Reading a nanobody interface on a mycobacterial Rieske protein

The surface this nanobody covers is a patch of strands and neighbouring loops on a Rieske domain-containing protein from an unclassified Mycobacterium. Nothing here is measured in a laboratory: every structure and every effect on binding is a computed prediction.

The target, possibly one domain of a longer protein: MTAADAGRWQAVLGDATALPAEGQSCVYEADGRRIAVFNVGGELHAIDDTCTHRPASLSEDGELDDGVLVCGWHGSMFELATGKNVGPPACDALRTYDLEIDDSVLAVERG

The starting nanobody: EVQLVESGGGVVQPGGSLRLSCVASRIDFRRAQMAWYRQTPGNQRDWLATILSEKVPLYADSVKGRFTVSRDNAKNTVYLQMNSLRPEDTALYYCRDQRGNYWGQGTLVTVSS

Modelled complex:
């Protein structure tokens, strides 16, 4: 049985002490995925770090404007909270993740 | 229906303390990012603190060292312990489920001599 049989991909990202401060983001590589965690007004959002149009890093090369994440390469836009694509040229949503936090950070893909 | 009910507000002198409570119902509380905000008339709500788990709080710089956020997952309750209160802490205090985007009704804190 894999994590996919439970209907959800999941992986430990790292230690809870490494979570980003307000206004910052961090990138984690876990189990084959790059996952960005953004701290916006004390709210953590976890999404794929790679733009669905081209392999730009959304945390490193993008900008966040009023809850909309703008890819720095070609301007694809995504809602941070939902991963929904809201501006071209990308046409696919980002995967998003729930975080379970204790001593470590577990990411669980949202369906 | 989701409900967040704040309590514990009141009138207190400068330098005093209050403990606010927020009881949540019909949410996945264990996974919720629960937070406290405050609002003064004519202004947007200001984020104060988020409690990610029973061990992991986050704070705005304006309240670090004076306010402590905590949660009791068995009681679906979030707390805000407010110490060394100042007149500028006077506000309506809201509990929020940040991920679900649900807000409580607020509880009023007045700090005056």
């Amino acid at each position: 049985m894999t994590a996919a049989d439970a209907g959800r991909w999941q992986a430990v990202l790292g230690d809870a002490t490494a979570l980003p401060a307000e206004g910052q983001s961090c990138v984690y590589e876990a189990d084959g995925r790059r996952i960005a965690v953004f701290n916006v007004g004390g709210e953590l959002h976890a999404i794929d770090d790679t733009c669905t149009h081209r392999p730009a890093s959304l945390s490193e090369d993008g900008e966040l404007d009023d809850g909309v994440l703008v890819c720095g390469w070609h301007g694809s836009m995504f809602e941070l909270a939902t991963g929904k694509n809201v501006g071209p040229p990308a046409c696919d949503a980002l995967r998003t993740y729930d975080l379970e936090i204790d001593d470590s950070v577990l990411a669980v893909e949202r369906g | 229906e989701v409900q967040l009910v704040e309590s514990g507000g009141g009138v207190v002198q400068p330098g005093g303390s209050l403990r606010l409570s927020c009881v949540a119902s019909r949410i996945d509380f264990r996974r919720a990012q629960m937070a406290w905000y405050r609002q003064t008339p004519g202004n947007q709500r200001d984020w104060l603190a988020t409690i990610l788990s029973e061990k992991v709080p986050l704070y705005a710089d304006s309240v670090k060292g004076r306010f402590t956020v905590s949660r009791d997952n068995a009681k679906n309750t979030v707390y805000l312990q407010m110490n060394s209160l100042r007149p500028e802490d006077t506000a309506l205090y809201y509990c929020r489920d940040q991920r679900g985007n649900y807000w409580g009704q607020g509880t009023l804190v007045t700090v005056s001599s």

Residues are numbered sequentially along each chain, without an antibody numbering scheme. Every change is in the binder, and each mutant is compared with its parent, the best design up to that point.

Q: Binder Q33, in CDR1, lies against target L44 and hydrogen-bonds to its backbone. Suppose Q33I were present. Would the predicted binding be poorer?

A: Yes, far poorer, and the starting design remains the parent. The mutant cannot be placed reliably on the target. Isoleucine has no side-chain group able to bond to a backbone, which may be the cause.

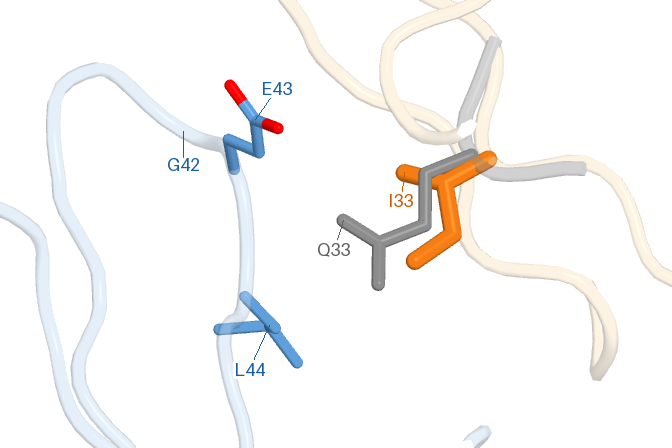
Q33I, laid onto the parent's pose near target G42, E43 and L44, with the old side chain gray, the new one orange and target residues blue. Each close-up shows one of several predicted models, with close polar atoms joined by dashes; the discussion ignores those that don't recur across predictions.

Q: Binder R31, in CDR1, rests on target E100 and forms a salt bridge with it, but sits near the like charge of target R8. Does predicted binding rise after R31Y?

A: Yes, it rises greatly, and this mutant becomes the parent. Y31 lies against target D98 and E100. Binder R30 now also meets E100, and binder Q98 gains a hydrogen bond to the backbone of target G42. The ring probably supplies a broad contact surface while removing the repulsion from R8.

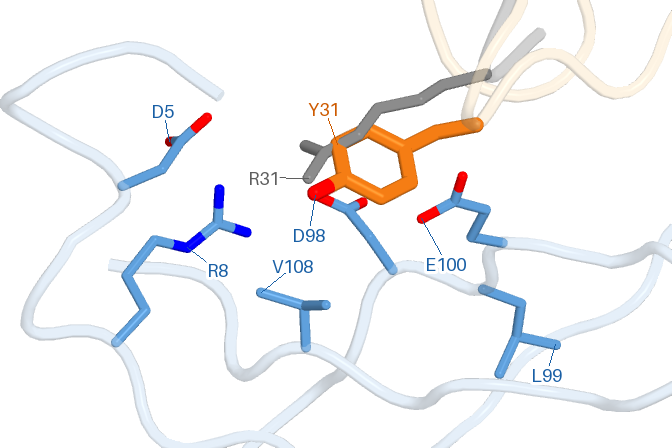
R31Y, with target residues including R8, D98 and E100.

Q: Binder R30, also in CDR1, forms a salt bridge with target D5 and leans on target E100. Should the R30I mutant be expected to bind worse than the parent?

A: Yes, far worse. I30 makes no lasting contact with the target. A short, uncharged side chain seems a poor substitute beside these acidic residues.

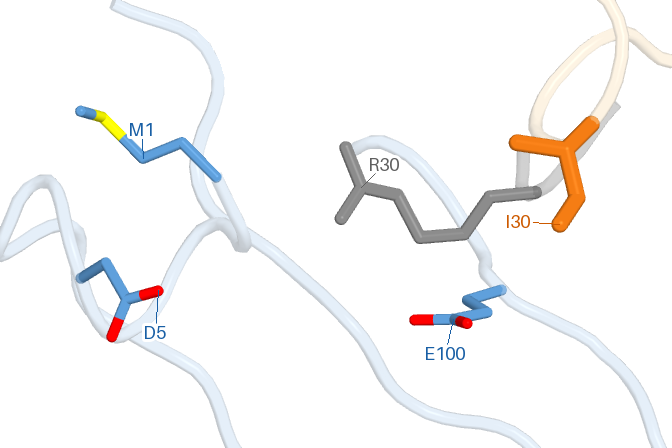
R30I, with target M1, D5 and E100.

Q: The ring of binder Y31 lies against target D98 and E100. Is predicted binding better after Y31S, or not?

A: It is much worse. S31 loses hold of the target, and binder R30 comes away from E100. Serine keeps a hydroxyl, so the ring's bulk and reach are probably what count.

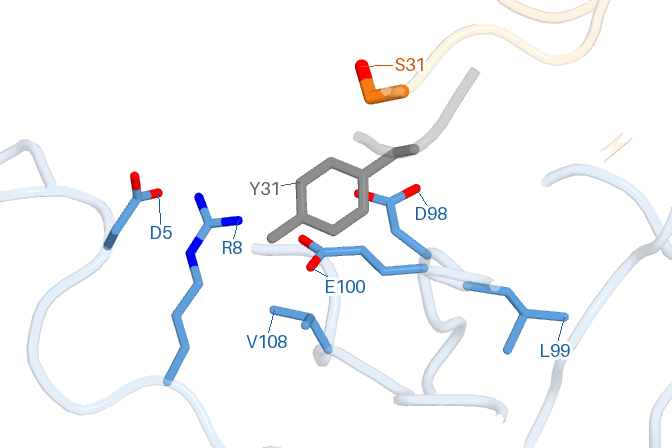
Y31S, with target residues including D98, L99 and E100.

Q: Binder L58, in CDR2, only grazes target N39, G42 and L44. Suppose L58H were present. Would the nanobody be a poorer binder in the model?

A: Yes, a much poorer one, with no dependable pose. Such light contacts hardly explain the loss, though a polar ring may fit badly where leucine sits.

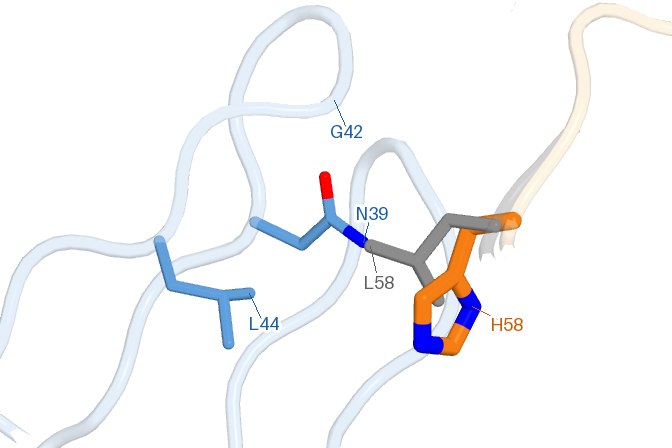
L58H, laid onto the parent's pose near target N39, G42 and L44.

Q: R30F puts an aromatic ring in place of the binder arginine that pairs with target D5 and touches E100. Does computed binding rise?

A: No, it falls steeply. F30 finds no stable partner on the target. Extra bulk apparently cannot stand in for the charge.

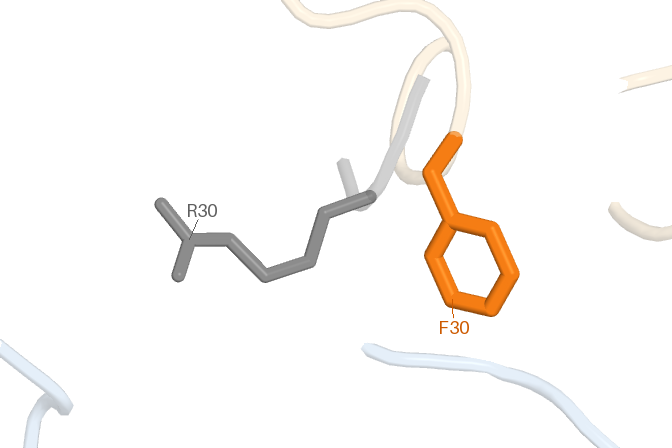
R30F, with the parent laid onto the new pose and no target residue near enough to draw.

Q: Binder L52, in CDR2, nestles against target L44 and I101. Should L52T be expected to bind worse than the parent?

A: Yes, far worse, and its position on the target is uncertain. Threonine is smaller and more polar, so it likely covers this hydrophobic spot poorly.

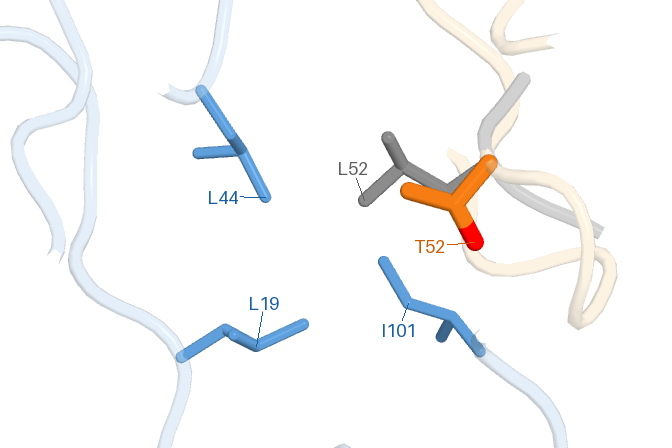
L52T, laid onto the parent's pose near target L19, L44 and I101.

Q: R30L swaps the binder arginine that reaches target D5 and E100 for leucine. Is predicted binding better, or not?

A: It is worse, though less severely than with isoleucine or phenylalanine. L30 keeps no regular contact, and binder Y31 slips off target D98. The missing salt bridge is again a likely cause, but the contacts do not explain the milder loss.

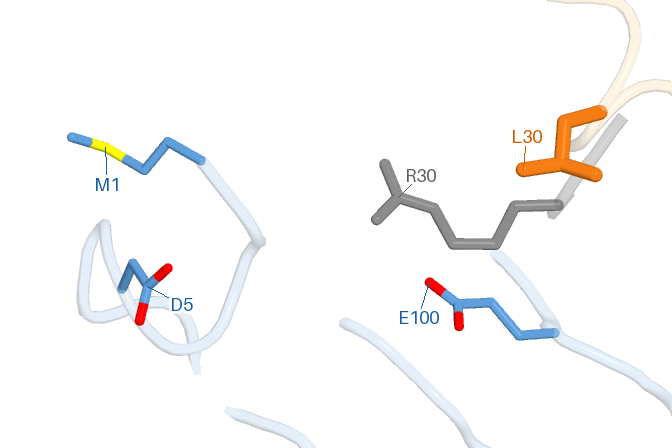
R30L, with target M1, D5 and E100.

Q: Binder R99, in CDR3, forms a salt bridge with target D98 while lying near the positive target R110. Suppose R99T were present. Would modelled binding be poorer?

A: Yes, far poorer. T99 no longer engages the target. Any relief from R110 seems outweighed by losing a long, positive side chain that can reach an acidic partner.

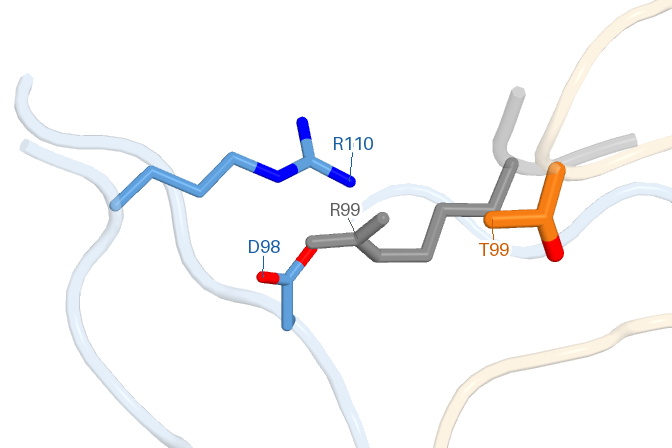
R99T, with target D98 and R110.

Q: In this parent, binder S53 in CDR2 just brushes target I101 and D102. Does predicted binding rise after S53M?

A: No, it drops sharply, and no convincing pose emerges. Serine hydrogen-bonds to the I101 backbone in the starting design, so this position may lie too close to the target's main chain for a long nonpolar group.

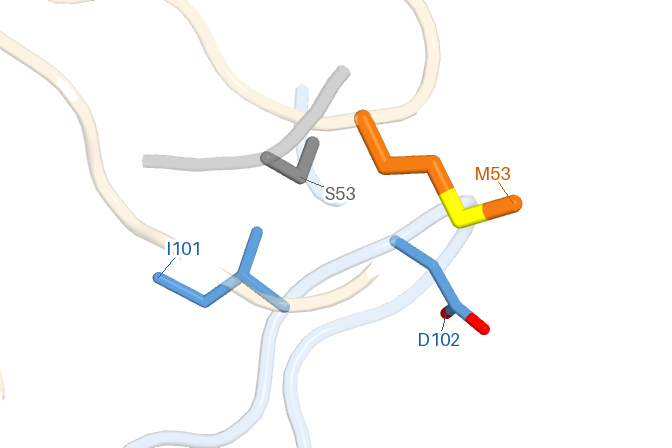
S53M, with target I101 and D102.

Q: L58A trims the binder leucine that lightly touches target N39, G42 and L44. Should this mutant be expected to bind worse than the parent?

A: Yes, much worse. A58 makes no persistent contact, and although binder S53 settles against target I101, binder Q98 loses its bond to the G42 backbone. Leucine may be a space filler that keeps the surrounding interface aligned.

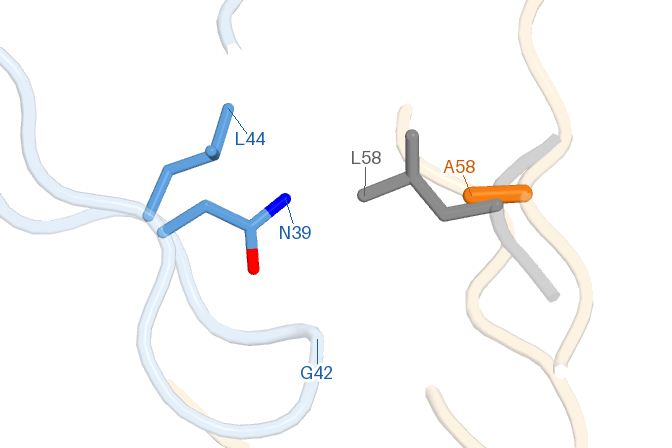
L58A, with target N39, G42 and L44.

Q: L58N puts an amide of roughly leucine's size at that same binder position, beside target N39, G42 and L44. Is computed binding better, or not?

A: It is far worse. N58 does hydrogen-bond to the target G42 backbone, and binder S53 meets target I101. But binder Q98 shifts its backbone bond from target G42 to G41, and binder R96 loses its salt bridge with target E43. With histidine and alanine also faring badly, the position seems to need leucine's nonpolar shape.

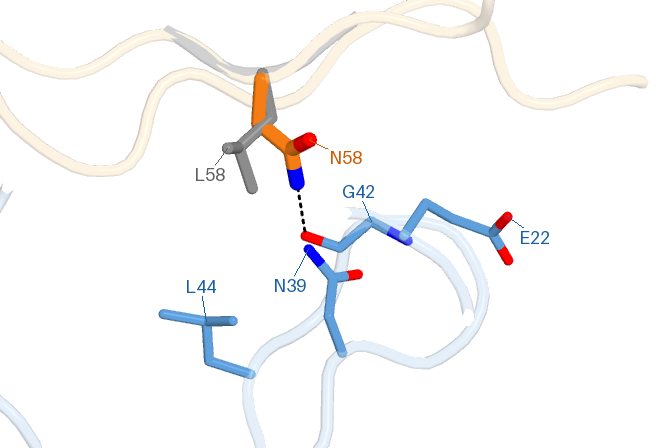
L58N, with target E22, N39, G42 and L44.

Q: Binder S53 makes only glancing contact with target I101 and D102. Suppose S53V were present. Would predicted binding be poorer?

A: Yes, far poorer, and the complex has no trustworthy pose. Even a modest branched group may crowd this spot, or the hydroxyl may be missed.

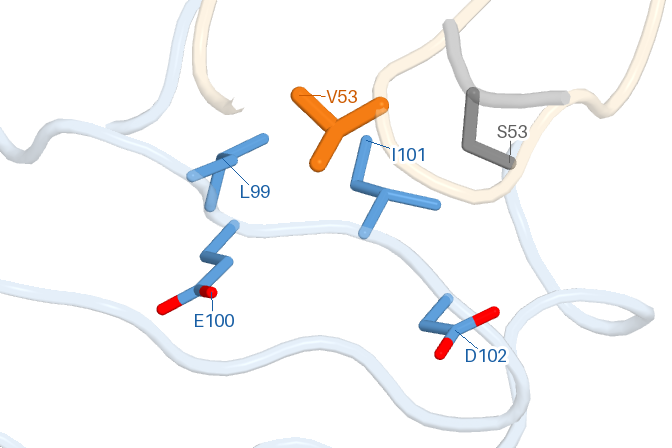
S53V, laid onto the parent's pose near target L99, E100, I101 and D102.

Q: S53F places a ring where the binder's serine skims target I101 and D102. Does modelled binding rise?

A: No, it falls a long way, again without a reliable pose. Methionine, valine and phenylalanine all add bulk and remove the hydroxyl, so the two explanations cannot be separated.

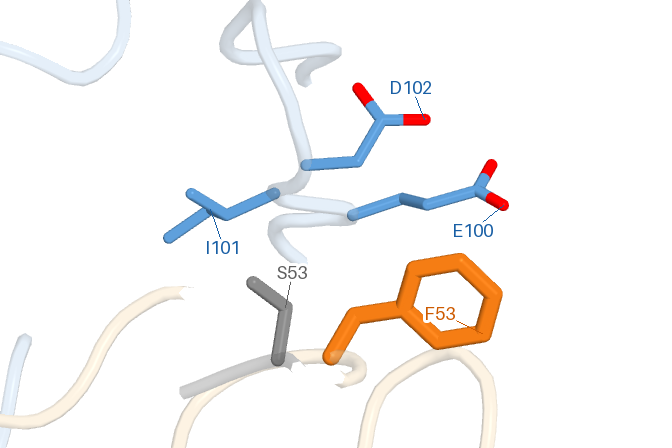
S53F, with target E100, I101 and D102.

Q: Binder T50, in CDR2, hydrogen-bonds to the backbone of target G42. Should T50S be expected to bind worse than the parent?

A: Yes, worse. S50 only skims G42, and the bond is gone although the hydroxyl remains. Threonine's methyl group probably helps hold that hydroxyl in the bonding orientation.

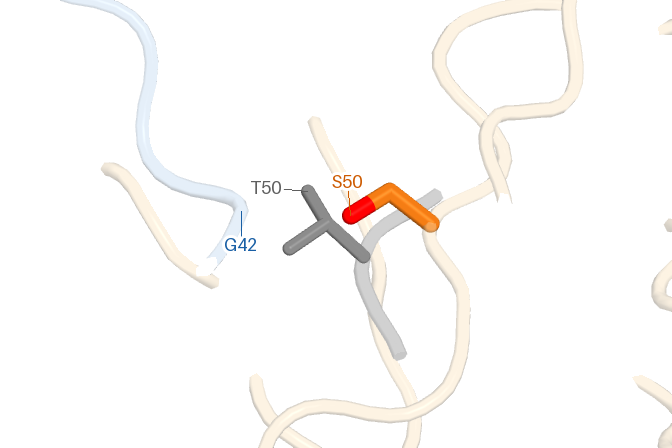
T50S, with target G42.

Q: R30Y gives the binder a hydroxyl-bearing ring in place of the arginine that contacts target D5 and E100. Is predicted binding better, or not?

A: It is much worse. Y30 still lies against E100, but the D5 salt bridge is gone and binder Y31 leaves target D98. Every replacement tried here lacks the positive charge, which suggests that touching E100 is not enough.

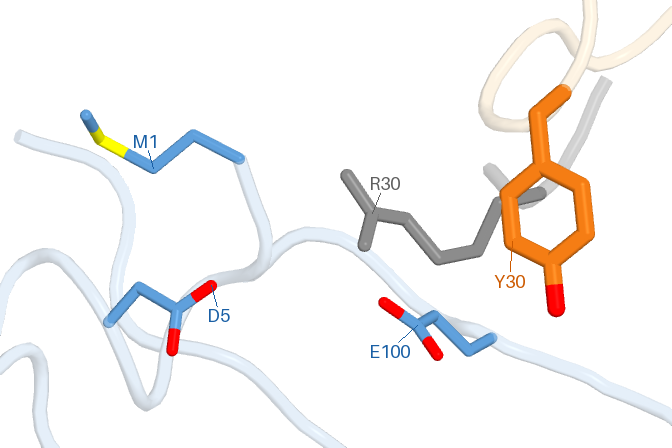
R30Y, with target M1, D5 and E100.

Q: Binder R96, in CDR3, forms a salt bridge with target E43. Suppose R96N were present. Would computed binding be poorer?

A: Yes, far poorer. N96 has no sustained contact with the target, presumably because it is both too short and uncharged.

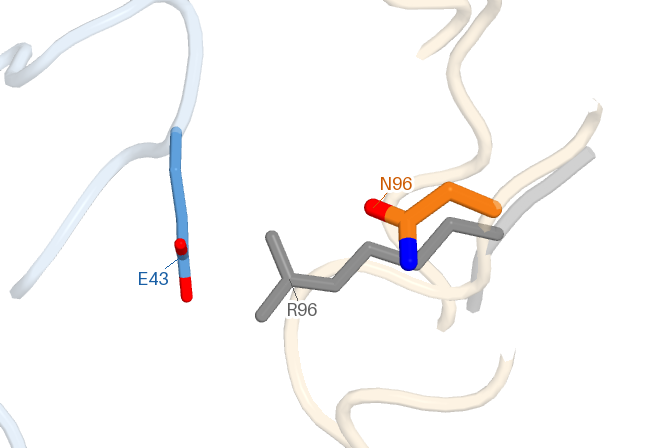
R96N, with target E43.

Q: Y31N replaces the binder ring that covers target D98 and E100 with a small amide. Does predicted binding rise?

A: No, it falls heavily. N31 is out of contact, and the damage spreads: binder R30 leaves target E100, binder Q33 stops resting on target L44, and binder R96 loses its salt bridge with target E43. The tyrosine may help seat the whole interface.

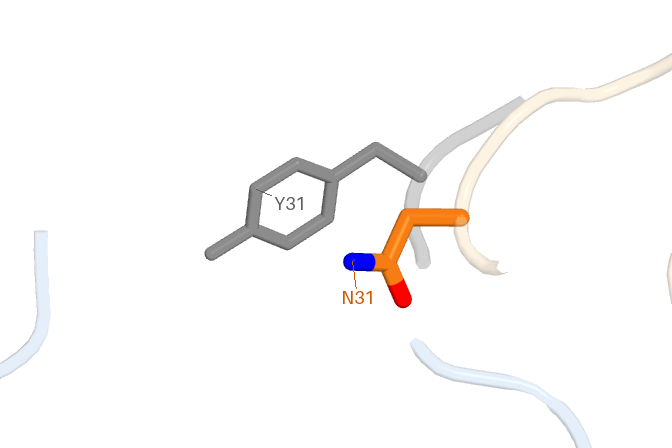
Y31N, with the parent laid onto the new pose and no target residue near enough to draw.

Q: R99K exchanges the binder arginine, paired with target D98 and close to target R110, for lysine. Should this mutant be expected to bind worse than the parent?

A: No, it should bind better, and it becomes the parent. K99 leaves D98 to lie along target E43 and form a salt bridge with it, and it hydrogen-bonds to target H45 and the L44 backbone. R110 is still nearby. Unlike threonine, lysine keeps charge and reach, and its compact tip may fit among these partners better than arginine's.

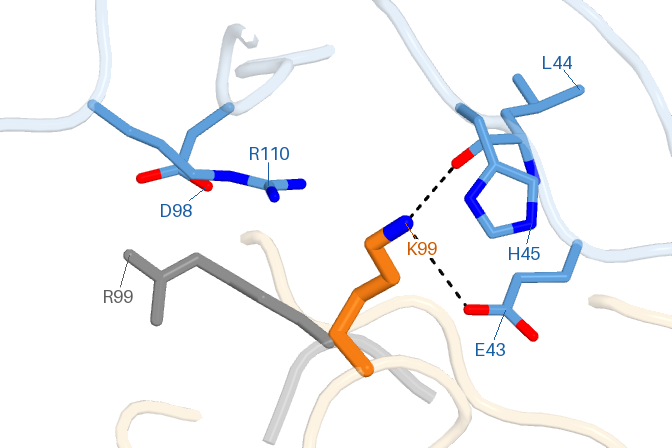
R99K, with target E43, L44, H45, D98 and R110.

The best design overall is R31Y+R99K, which has a confidently modelled interface and is predicted to bind far better than the start.

Its sequence: EVQLVESGGGVVQPGGSLRLSCVASRIDFRYAQMAWYRQTPGNQRDWLATILSEKVPLYADSVKGRFTVSRDNAKNTVYLQMNSLRPEDTALYYCRDQKGNYWGQGTLVTVSS

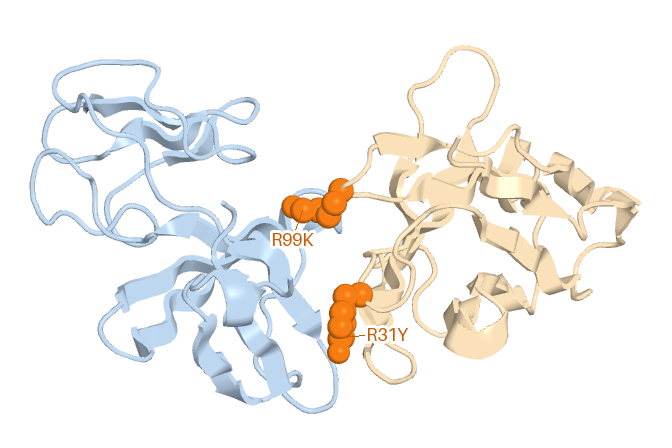
The complete R31Y+R99K complex, with the target pale blue, the binder pale orange and the changed side chains as orange spheres.

What the predictions favor against this target begins with long, positive side chains facing its acids: binder R96 and K99 both pair with target E43. Arginine is also preferred at binder position 30, although its contacts with target D5 and E100 are not among those seen in the best design. At binder position 31, near target R8, a tyrosine ring against E100 does better than arginine or a small polar residue.

The target's exposed backbone calls for well-placed polar groups, with binder Q33 bonding to L44 and binder T50 and Q98 to G42. Hydrophobic target L44 and I101 suit a leucine at binder position 52. Binder W47 against target E22, G41 and G42, V56 against target I101, and K55 paired with target D103 also contribute contacts, but like Q98 they are never changed here.

The predictions argue against removing the charge at binder positions 30, 96 or 99, trading the polar groups at 33 or 53 for nonpolar ones, and shrinking T50 or L52. They also warn against treating a light contact as a free position, since every replacement tried for binder S53 or L58 is predicted to bind far worse.